The target is a GINS subunit domain-containing protein from Thermofilaceae, possibly a single domain of it. The binder is a 93-residue minibinder.

Target sequence: MLVPGLLDTLFYSDIEVPLIIEKEGKESIAGLDIKLKPGMKIKLPYTYALELISRKEARIDVEAFKASLNLKKLSWNESKSEALQPLEEGFYLKLMLYVSHLKYEASKGDAEREAELKSVRIAFSDLLSLRLKKIVALAVASAQAERDKMRNMTREEQLLYTQLCSLISSWSDSMKRLVGVV

Starting binder sequence: SKRVEENSLGLRLARIIYRQAPAKLRVLRKIRREVSDPRLRRLASDAIDALEEAAAAGERAETKAQVDRVQAAYRRFSRYGRKLAEELAQVSQ

This is the structural model for those sequences.
Amino acid sequence: MLVPGLLDTLFYSDIEVPLIIEKEGKESIAGLDIKLKPGMKIKLPYTYALELISRKEARIDVEAFKASLNLKKLSWNESKSEALQPLEEGFYLKLMLYVSHLKYEASKGDAEREAELKSVRIAFSDLLSLRLKKIVALAVASAQAERDKMRNMTREEQLLYTQLCSLISSWSDSMKRLVGVV
Amino acid sequence: SKRVEENSLGLRLARIIYRQAPAKLRVLRKIRREVSDPRLRRLASDAIDALEEAAAAGERAETKAQVDRVQAAYRRFSRYGRKLAEELAQVSQ
């Protein structure tokens, strides 16, 4: 089941986003009183993080994202193994936020950020192709989704795998009935 | 009950939850309509109920107690939503 807004509504609502605070304040978050100071590093749930970023009261902790998003290393690890390699929780969301940051900086004429954006596009495309090939192969090999096969898939990838298993099985069954062998 | 600052994060979150709830409820209701598994339908209904509670409370929240209620309801929505997402990713519909 792939519907518009599914990822934002369900998959990302509980993901914590690393931030650097820009504006001093006192806030009640999850029942705890927290003093916010400029330069403070904090992880906040997705909805809180987006609000603070939109008001320029916080910014994405780019260094934390960049450290966890070494796409060239991830692609290399992925390419040398037949099995899916683990990805950090919230990988696709973190990359989305990092790309948004790069686009913003590049739009201000920052050539270094524009070059970084091009590099990220290439490295991500390579990684995605490697992982997609493995996920499709796993889905073709199974008539039903198998939890053991999902071990290193992200939640987004698990949804894809499960849908693929169902679709391929349904189509195969239809062809067998059409031909008359079932 | 004690009022919170007008621009506090808690109040702003309450208003955001209220404003974003219709789009999220449309997604949840579409999921509930399309799944046949009673357990998935119950999870979707629980997520819907929690989000509706958070949104209703958030529309006119002014006090710390009201803000805390919005956040508590939204945390329940997030928990049910996470379970629903996990089940959707791991089971045939």

The site comprises the target's largely hydrophobic N-terminal segment (Met1 to Ile15), a strand around Glu27, a helix running from Thr47 to Arg55, and a C-terminal region that includes Arg155 and Leu159. The binder meets it with helices 1 and 3. All structures and binding effects described here are model predictions, not experimental findings. Each round changes the current lead, the best design so far, and is compared with it.

## Round 1: S8N and E34L

The binder's Ser8, in a loop, grazes the target's Glu27, while Glu34 in helix 1 rests against the target's Met1. The S8N/E34L variant is predicted to lose affinity, and the starting design remains the lead.

Leu34 keeps the Met1 contact, and Asn8 only brushes the target's Ser28. Despite some new packing elsewhere, the binder's Leu9 and Gln71 lose hydrogen bonds to the target's Glu27 and Ser28. A looser hold on this strand may explain the loss, which cannot be assigned to either change alone.

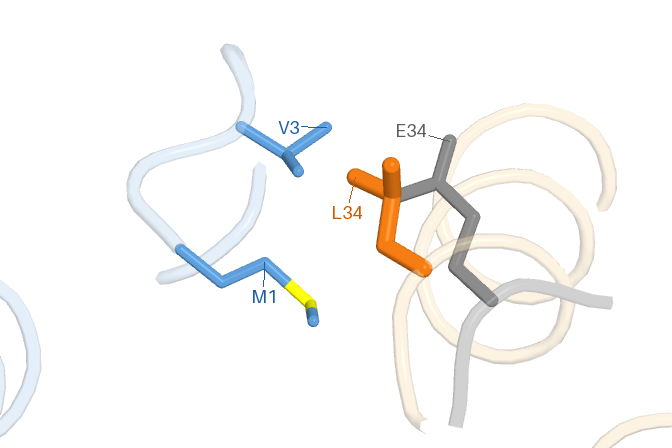
E34L near the target's Met1 and Val3, with the old side chain in gray, the new one in orange and target residues in blue. In every panel, a dashed line is a polar contact in that particular model; the description keeps to bonds found in a majority of the models.

## Round 2: A85S

Ala85, in binder helix 3, lies against the target's Leu10 and Phe11. The computed verdict on A85S is a loss, so it is discarded.

Serine touches the same two residues. Its hydroxyl probably gives up water without finding a hydrogen-bond partner among these nonpolar side chains.

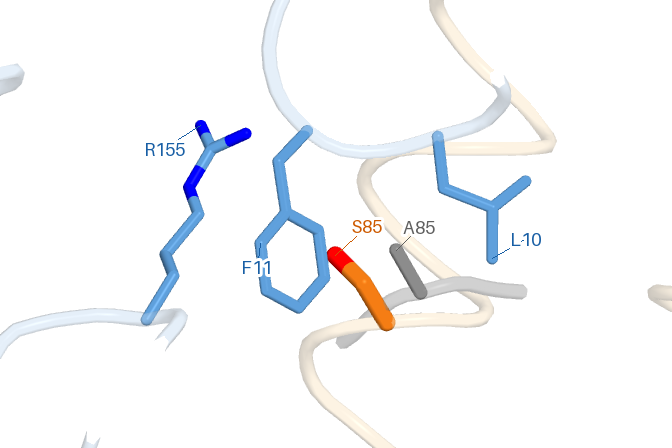
A85S with the target's Leu10, Phe11 and Arg155.

## Round 3: K24E and Q90R

Lys24 in binder helix 1 contacts the target's Thr9, and Gln90, in the loop after helix 3, contacts the target's Met150. Given K24E and Q90R, the variant is expected to fall far short of the current lead in binding, and both are dropped.

The model cannot place this binder reliably, so there are no new contacts to interpret. Charge repulsion is plausible, since Glu24 would lie near the target's Asp8 and Arg90 near its Arg147, but either change could be responsible.

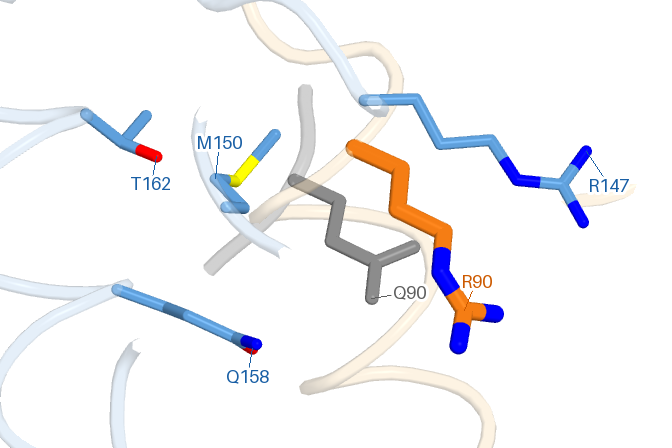
Q90R with the target's Arg147, Met150, Gln158 and Thr162.

## Round 4: Q20Y

Gln20, in binder helix 1, makes only marginal contact with the target's Thr47. The predicted effect of Q20Y on affinity is strongly detrimental, and the lead is unchanged.

Again no dependable pose emerges. The ring may be too bulky here, although the slight original contact does not explain so large an effect.

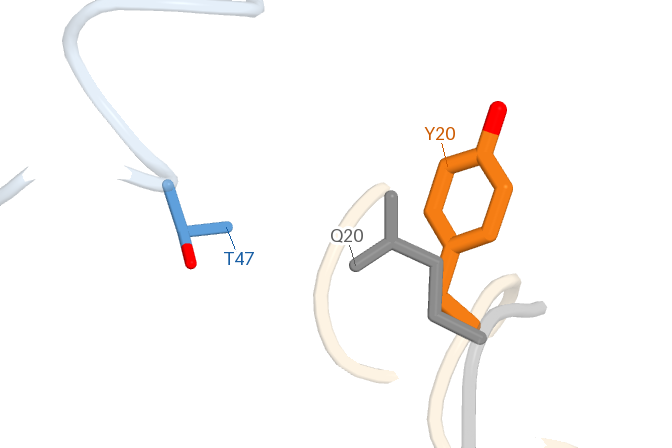
Q20Y beside the target's Thr47.

## Round 5: L13V

Leu13, in binder helix 1, sits against the target's Tyr48. Given L13V, the model expects improved binding, and the variant becomes the current lead.

Val13 touches both Thr47 and Tyr48, and the binder's Leu9 and Arg12 now pack against the target's Glu51. The shorter side chain may let the two helices settle closer together. This apparently outweighs several lost contacts, including the salt bridge from Arg12 to the target's Glu57.

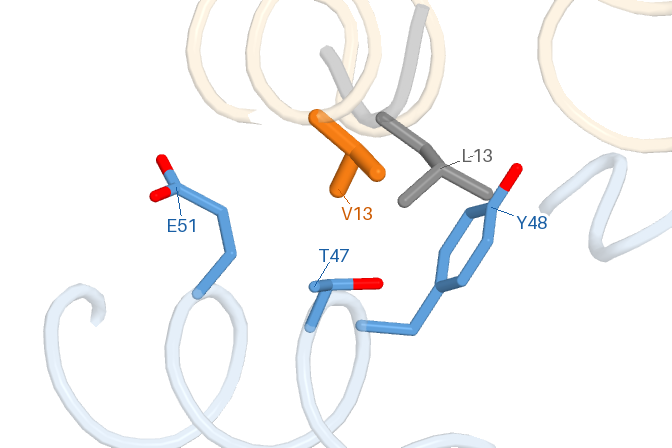
L13V with the target's Thr47, Tyr48 and Glu51.

## Round 6: L9Y

Leu9, in binder helix 1, nestles among the target's Glu27, Ile29, Tyr48, Glu51 and Leu52. With L9Y, the complex is predicted to form far less readily, so leucine stays.

The variant has no reliable docking position. Leucine already seems to fill this enclosed pocket, leaving little room for a rigid ring and its hydroxyl.

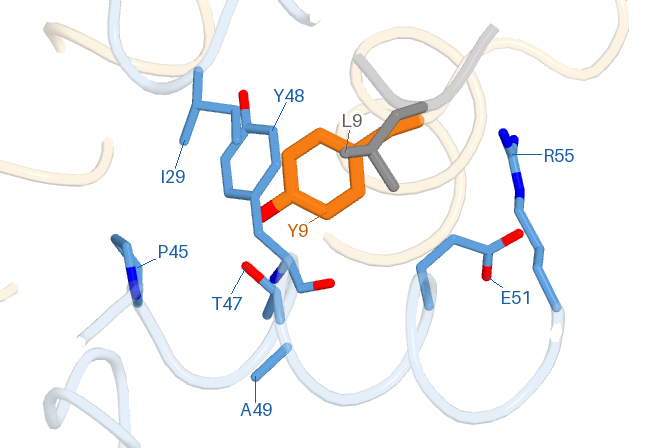
L9Y, superimposed on the earlier design's pose, with target residues including Ile29, Tyr48, Glu51 and Arg55.

## Round 7: A85Y

The binder's Ala85 still offers only a methyl group to the target's Leu10 and Phe11. The A85Y variant is predicted to gain affinity and takes over as the lead.

Tyr85 retains those contacts, reaches the target's Leu6, Leu7, Arg155 and Leu159, and hydrogen-bonds to the backbone of Arg155. The binder's Arg82 also gains a backbone hydrogen bond with Leu10, and Arg12 recovers its salt bridge. Alanine evidently leaves a hydrophobic pocket unfilled. Unlike serine, tyrosine can fill it and carry its hydroxyl to a partner.

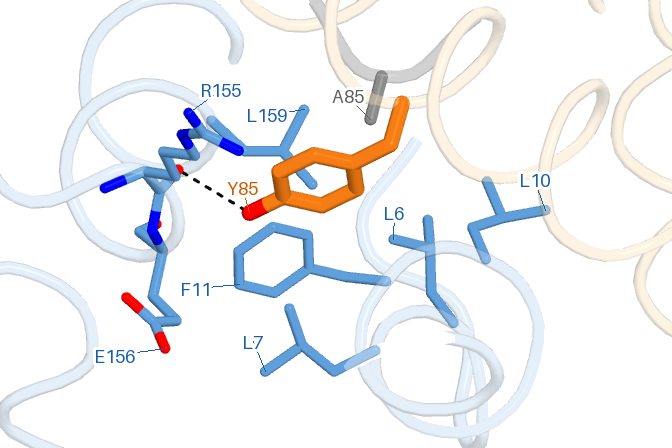
A85Y with target residues including Leu6, Leu7, Leu10, Phe11, Arg155 and Leu159.

## Round 8: Q90I

In the current lead, the binder's Gln90 only skims the target's Arg147 and Thr162. The computed verdict on Q90I is neutral, and it is not carried forward.

Ile90 packs against Arg147. Elsewhere, the binder's Lys64 gains a salt bridge with the target's Asp33, while Ile31 and Ala89 lose packing on the target's Met1 and Leu159. These shifts may cancel, and extra hydrophobicity at this loop position seems to add little.

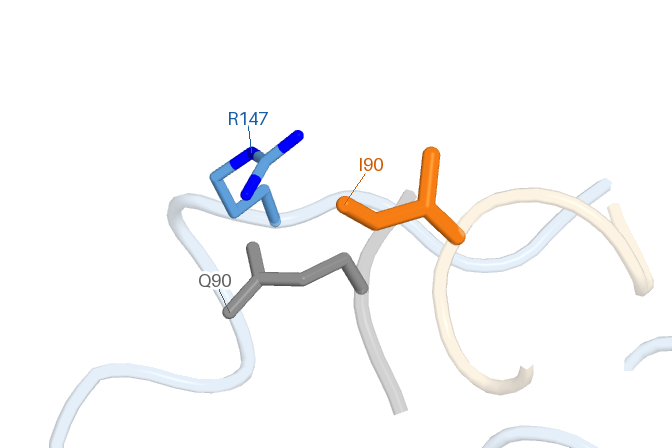
Q90I beside the target's Arg147.

## Round 9: I16K

Ile16, in binder helix 1, leans on the target's Glu51. Given I16K, the variant is expected to bind about as well as the current lead, which is retained.

Lys16 forms a salt bridge with Glu51, while a few packing contacts come and go elsewhere. A surface ion pair competes with water, so it may only just repay the loss of isoleucine's packing.

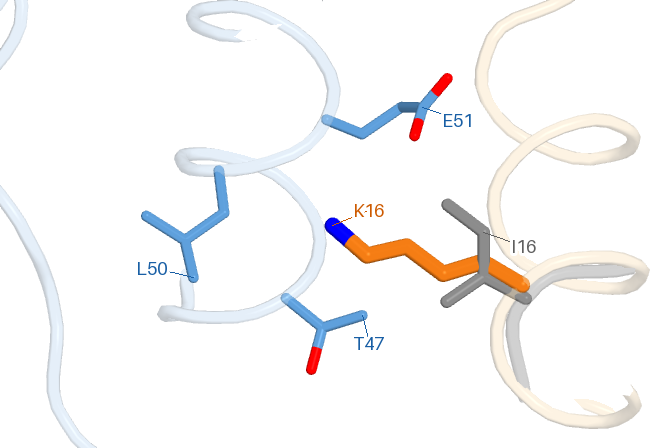
I16K with the target's Thr47, Leu50 and Glu51.

## Round 10: I16R and A89I

The binder's Ile16 rests on the target's Glu51, and Ala89 in helix 3 touches the target's Gln158 and Leu159. The predicted effect of I16R with A89I on affinity is beneficial, and both enter the lead.

Arg16 forms a salt bridge with Glu51 and, unlike lysine, also packs against it and the target's Leu50. Ile89 keeps alanine's contacts and adds the target's Arg155. Both plausibly bury more surface, but neither is tested alone, so the gain belongs to the pair.

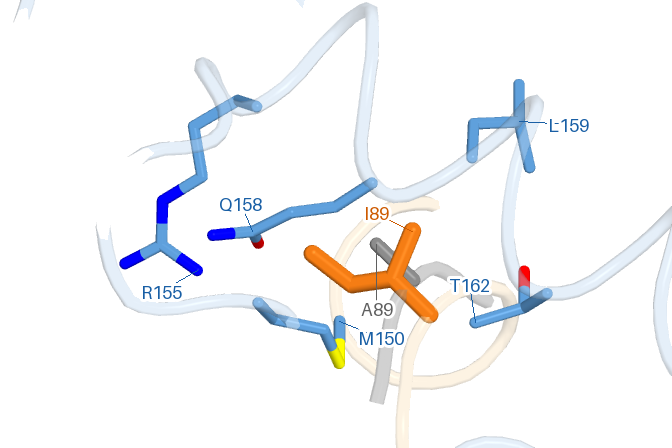
A89I with the target's Met150, Arg155, Gln158, Leu159 and Thr162.

## Round 11: G81D

Gly81, in binder helix 3, is in faint contact with the target's Leu10. Given G81D, the model expects diminished binding, and glycine is kept.

Asp81 only grazes Leu10 and Phe11. Although hydrogen bonds form to the target's Ser28, binder helix 1 loses packing on the target's Thr9 and Met1. A carboxylate is probably unwelcome beside these hydrophobic residues and may nudge the N-terminal segment away.

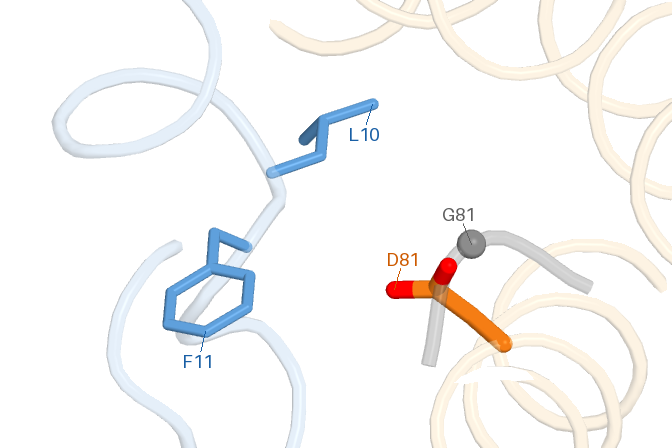
G81D with the target's Leu10 and Phe11.

## Round 12: Y74Q

Tyr74, in binder helix 3, lies across the target's Ser13 and Thr47. With Y74Q, the complex is predicted to form less readily, so the lead stands.

Gln74 loses Thr47 and scarcely reaches Ser13, and several binder contacts with the target's N-terminal segment disappear. The broad ring likely spans these two parts of the site in a way that a slimmer, flexible side chain cannot.

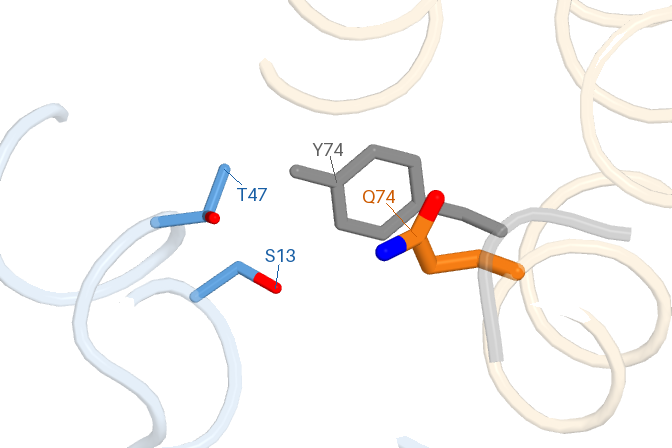
Y74Q with the target's Ser13 and Thr47.

## Round 13: Y74H and G81V

The binder's Tyr74 covers the target's Ser13 and Thr47, while Gly81 sits at the edge of contact with the target's Leu10. The Y74H/G81V variant is predicted to lose a great deal of affinity and is set aside.

His74 makes only slight contact with tyrosine's partners. Val81 packs on Leu10, but the binder's Arg82 loses its hydrogen bonds to the backbone of Leu10 and Phe11. The smaller ring may cover too little, and valine may wedge the chains apart. Their separate shares are unknown.

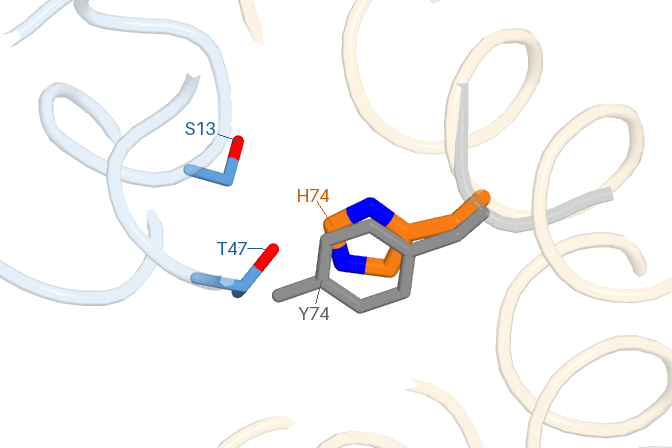
Y74H with the target's Ser13 and Thr47.

## Round 14: Q71E and S92G

Gln71, in binder helix 3, packs against the target's Tyr48, whereas Ser92 in the C-terminal loop has no consistent partner. The computed verdict on Q71E with S92G is neutral, leaving the lead as it is.

Glu71 keeps Tyr48 and adds the target's Ala30, and Gly92 brushes the target's Gln144. Glutamate's similar shape probably preserves the packing, while position 92 appears peripheral.

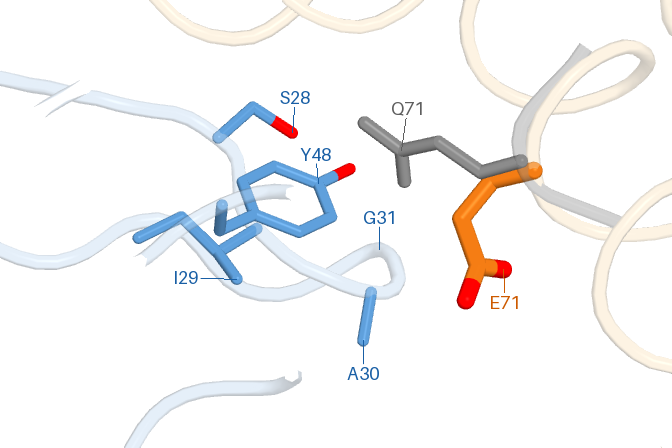
Q71E with the target's Ser28, Ile29, Ala30, Gly31 and Tyr48.

## Round 15: G81D and S92G

The binder's Gly81 lightly touches the target's Leu10, and Ser92 has no steady contact. Given G81D and S92G, the variant is expected to fall far short of the current lead in binding, and neither change is adopted.

Asp81 and Gly92 merely graze the target's Leu10 and Thr162, respectively. The binder shifts on the target, and its Lys24, Val27 and Leu28 all lose the target's Thr9. This resembles the effect of G81D alone, making aspartate the likelier cause, though the contacts do not explain why the pair fares worse.

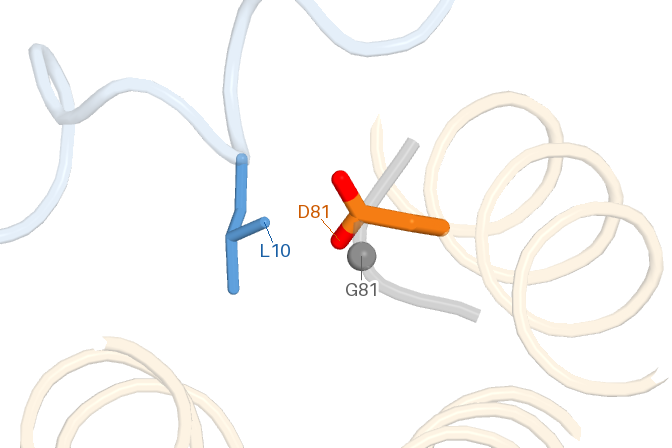
G81D beside the target's Leu10.

## The final design and the target's preferences

The best design is the lead from round 10, carrying L13V, I16R, A85Y and A89I. It is predicted to bind far better than the starting design, with a confidently modelled interface.

Final binder sequence: SKRVEENSLGLRVARRIYRQAPAKLRVLRKIRREVSDPRLRRLASDAIDALEEAAAAGERAETKAQVDRVQAAYRRFSRYGRKLYEELIQVSQ

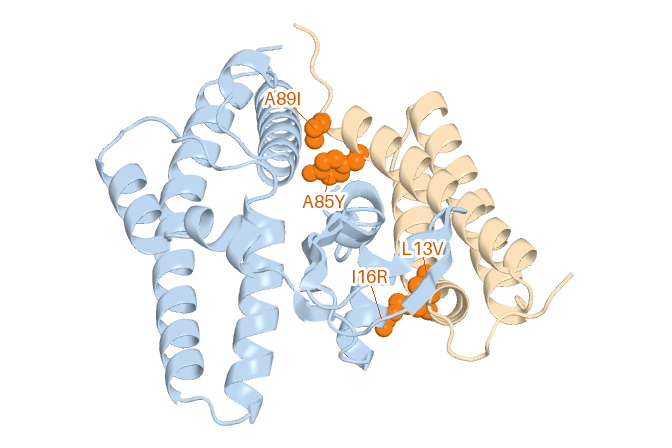
The whole final complex, with the target in pale blue, the binder in pale orange and side chains that differ from the start as orange spheres.

On binder helix 1, the predictions favor leucine at position 9 and a compact valine at 13, both against the target's Tyr48. Arg12 and Arg16 combine packing with salt bridges to the target's Glu51, although a lysine salt bridge at 16 brings no computed gain. Further along, Lys24, Val27, Leu28 and Ile31 hold the target's N-terminal segment.

On helix 3, they favor tyrosine at 85, filling the hydrophobic pocket by the target's Leu10 and Phe11 and hydrogen-bonding to its Arg155 backbone. They also favor tyrosine at 74, spanning the target's Ser13 and Thr47, and glycine at 81, where the chains appear to need a close approach. Isoleucine at 89 suits the surface around the target's Leu159, though its support comes only in combination with Arg16.

The predictions disfavor tyrosine at binder positions 9 and 20, serine at 85, aspartate at 81 and glutamine at 74, as well as the pairs S8N/E34L, K24E/Q90R and Y74H/G81V. Overall, they favor filling open hydrophobic space without crowding the places that already fit closely.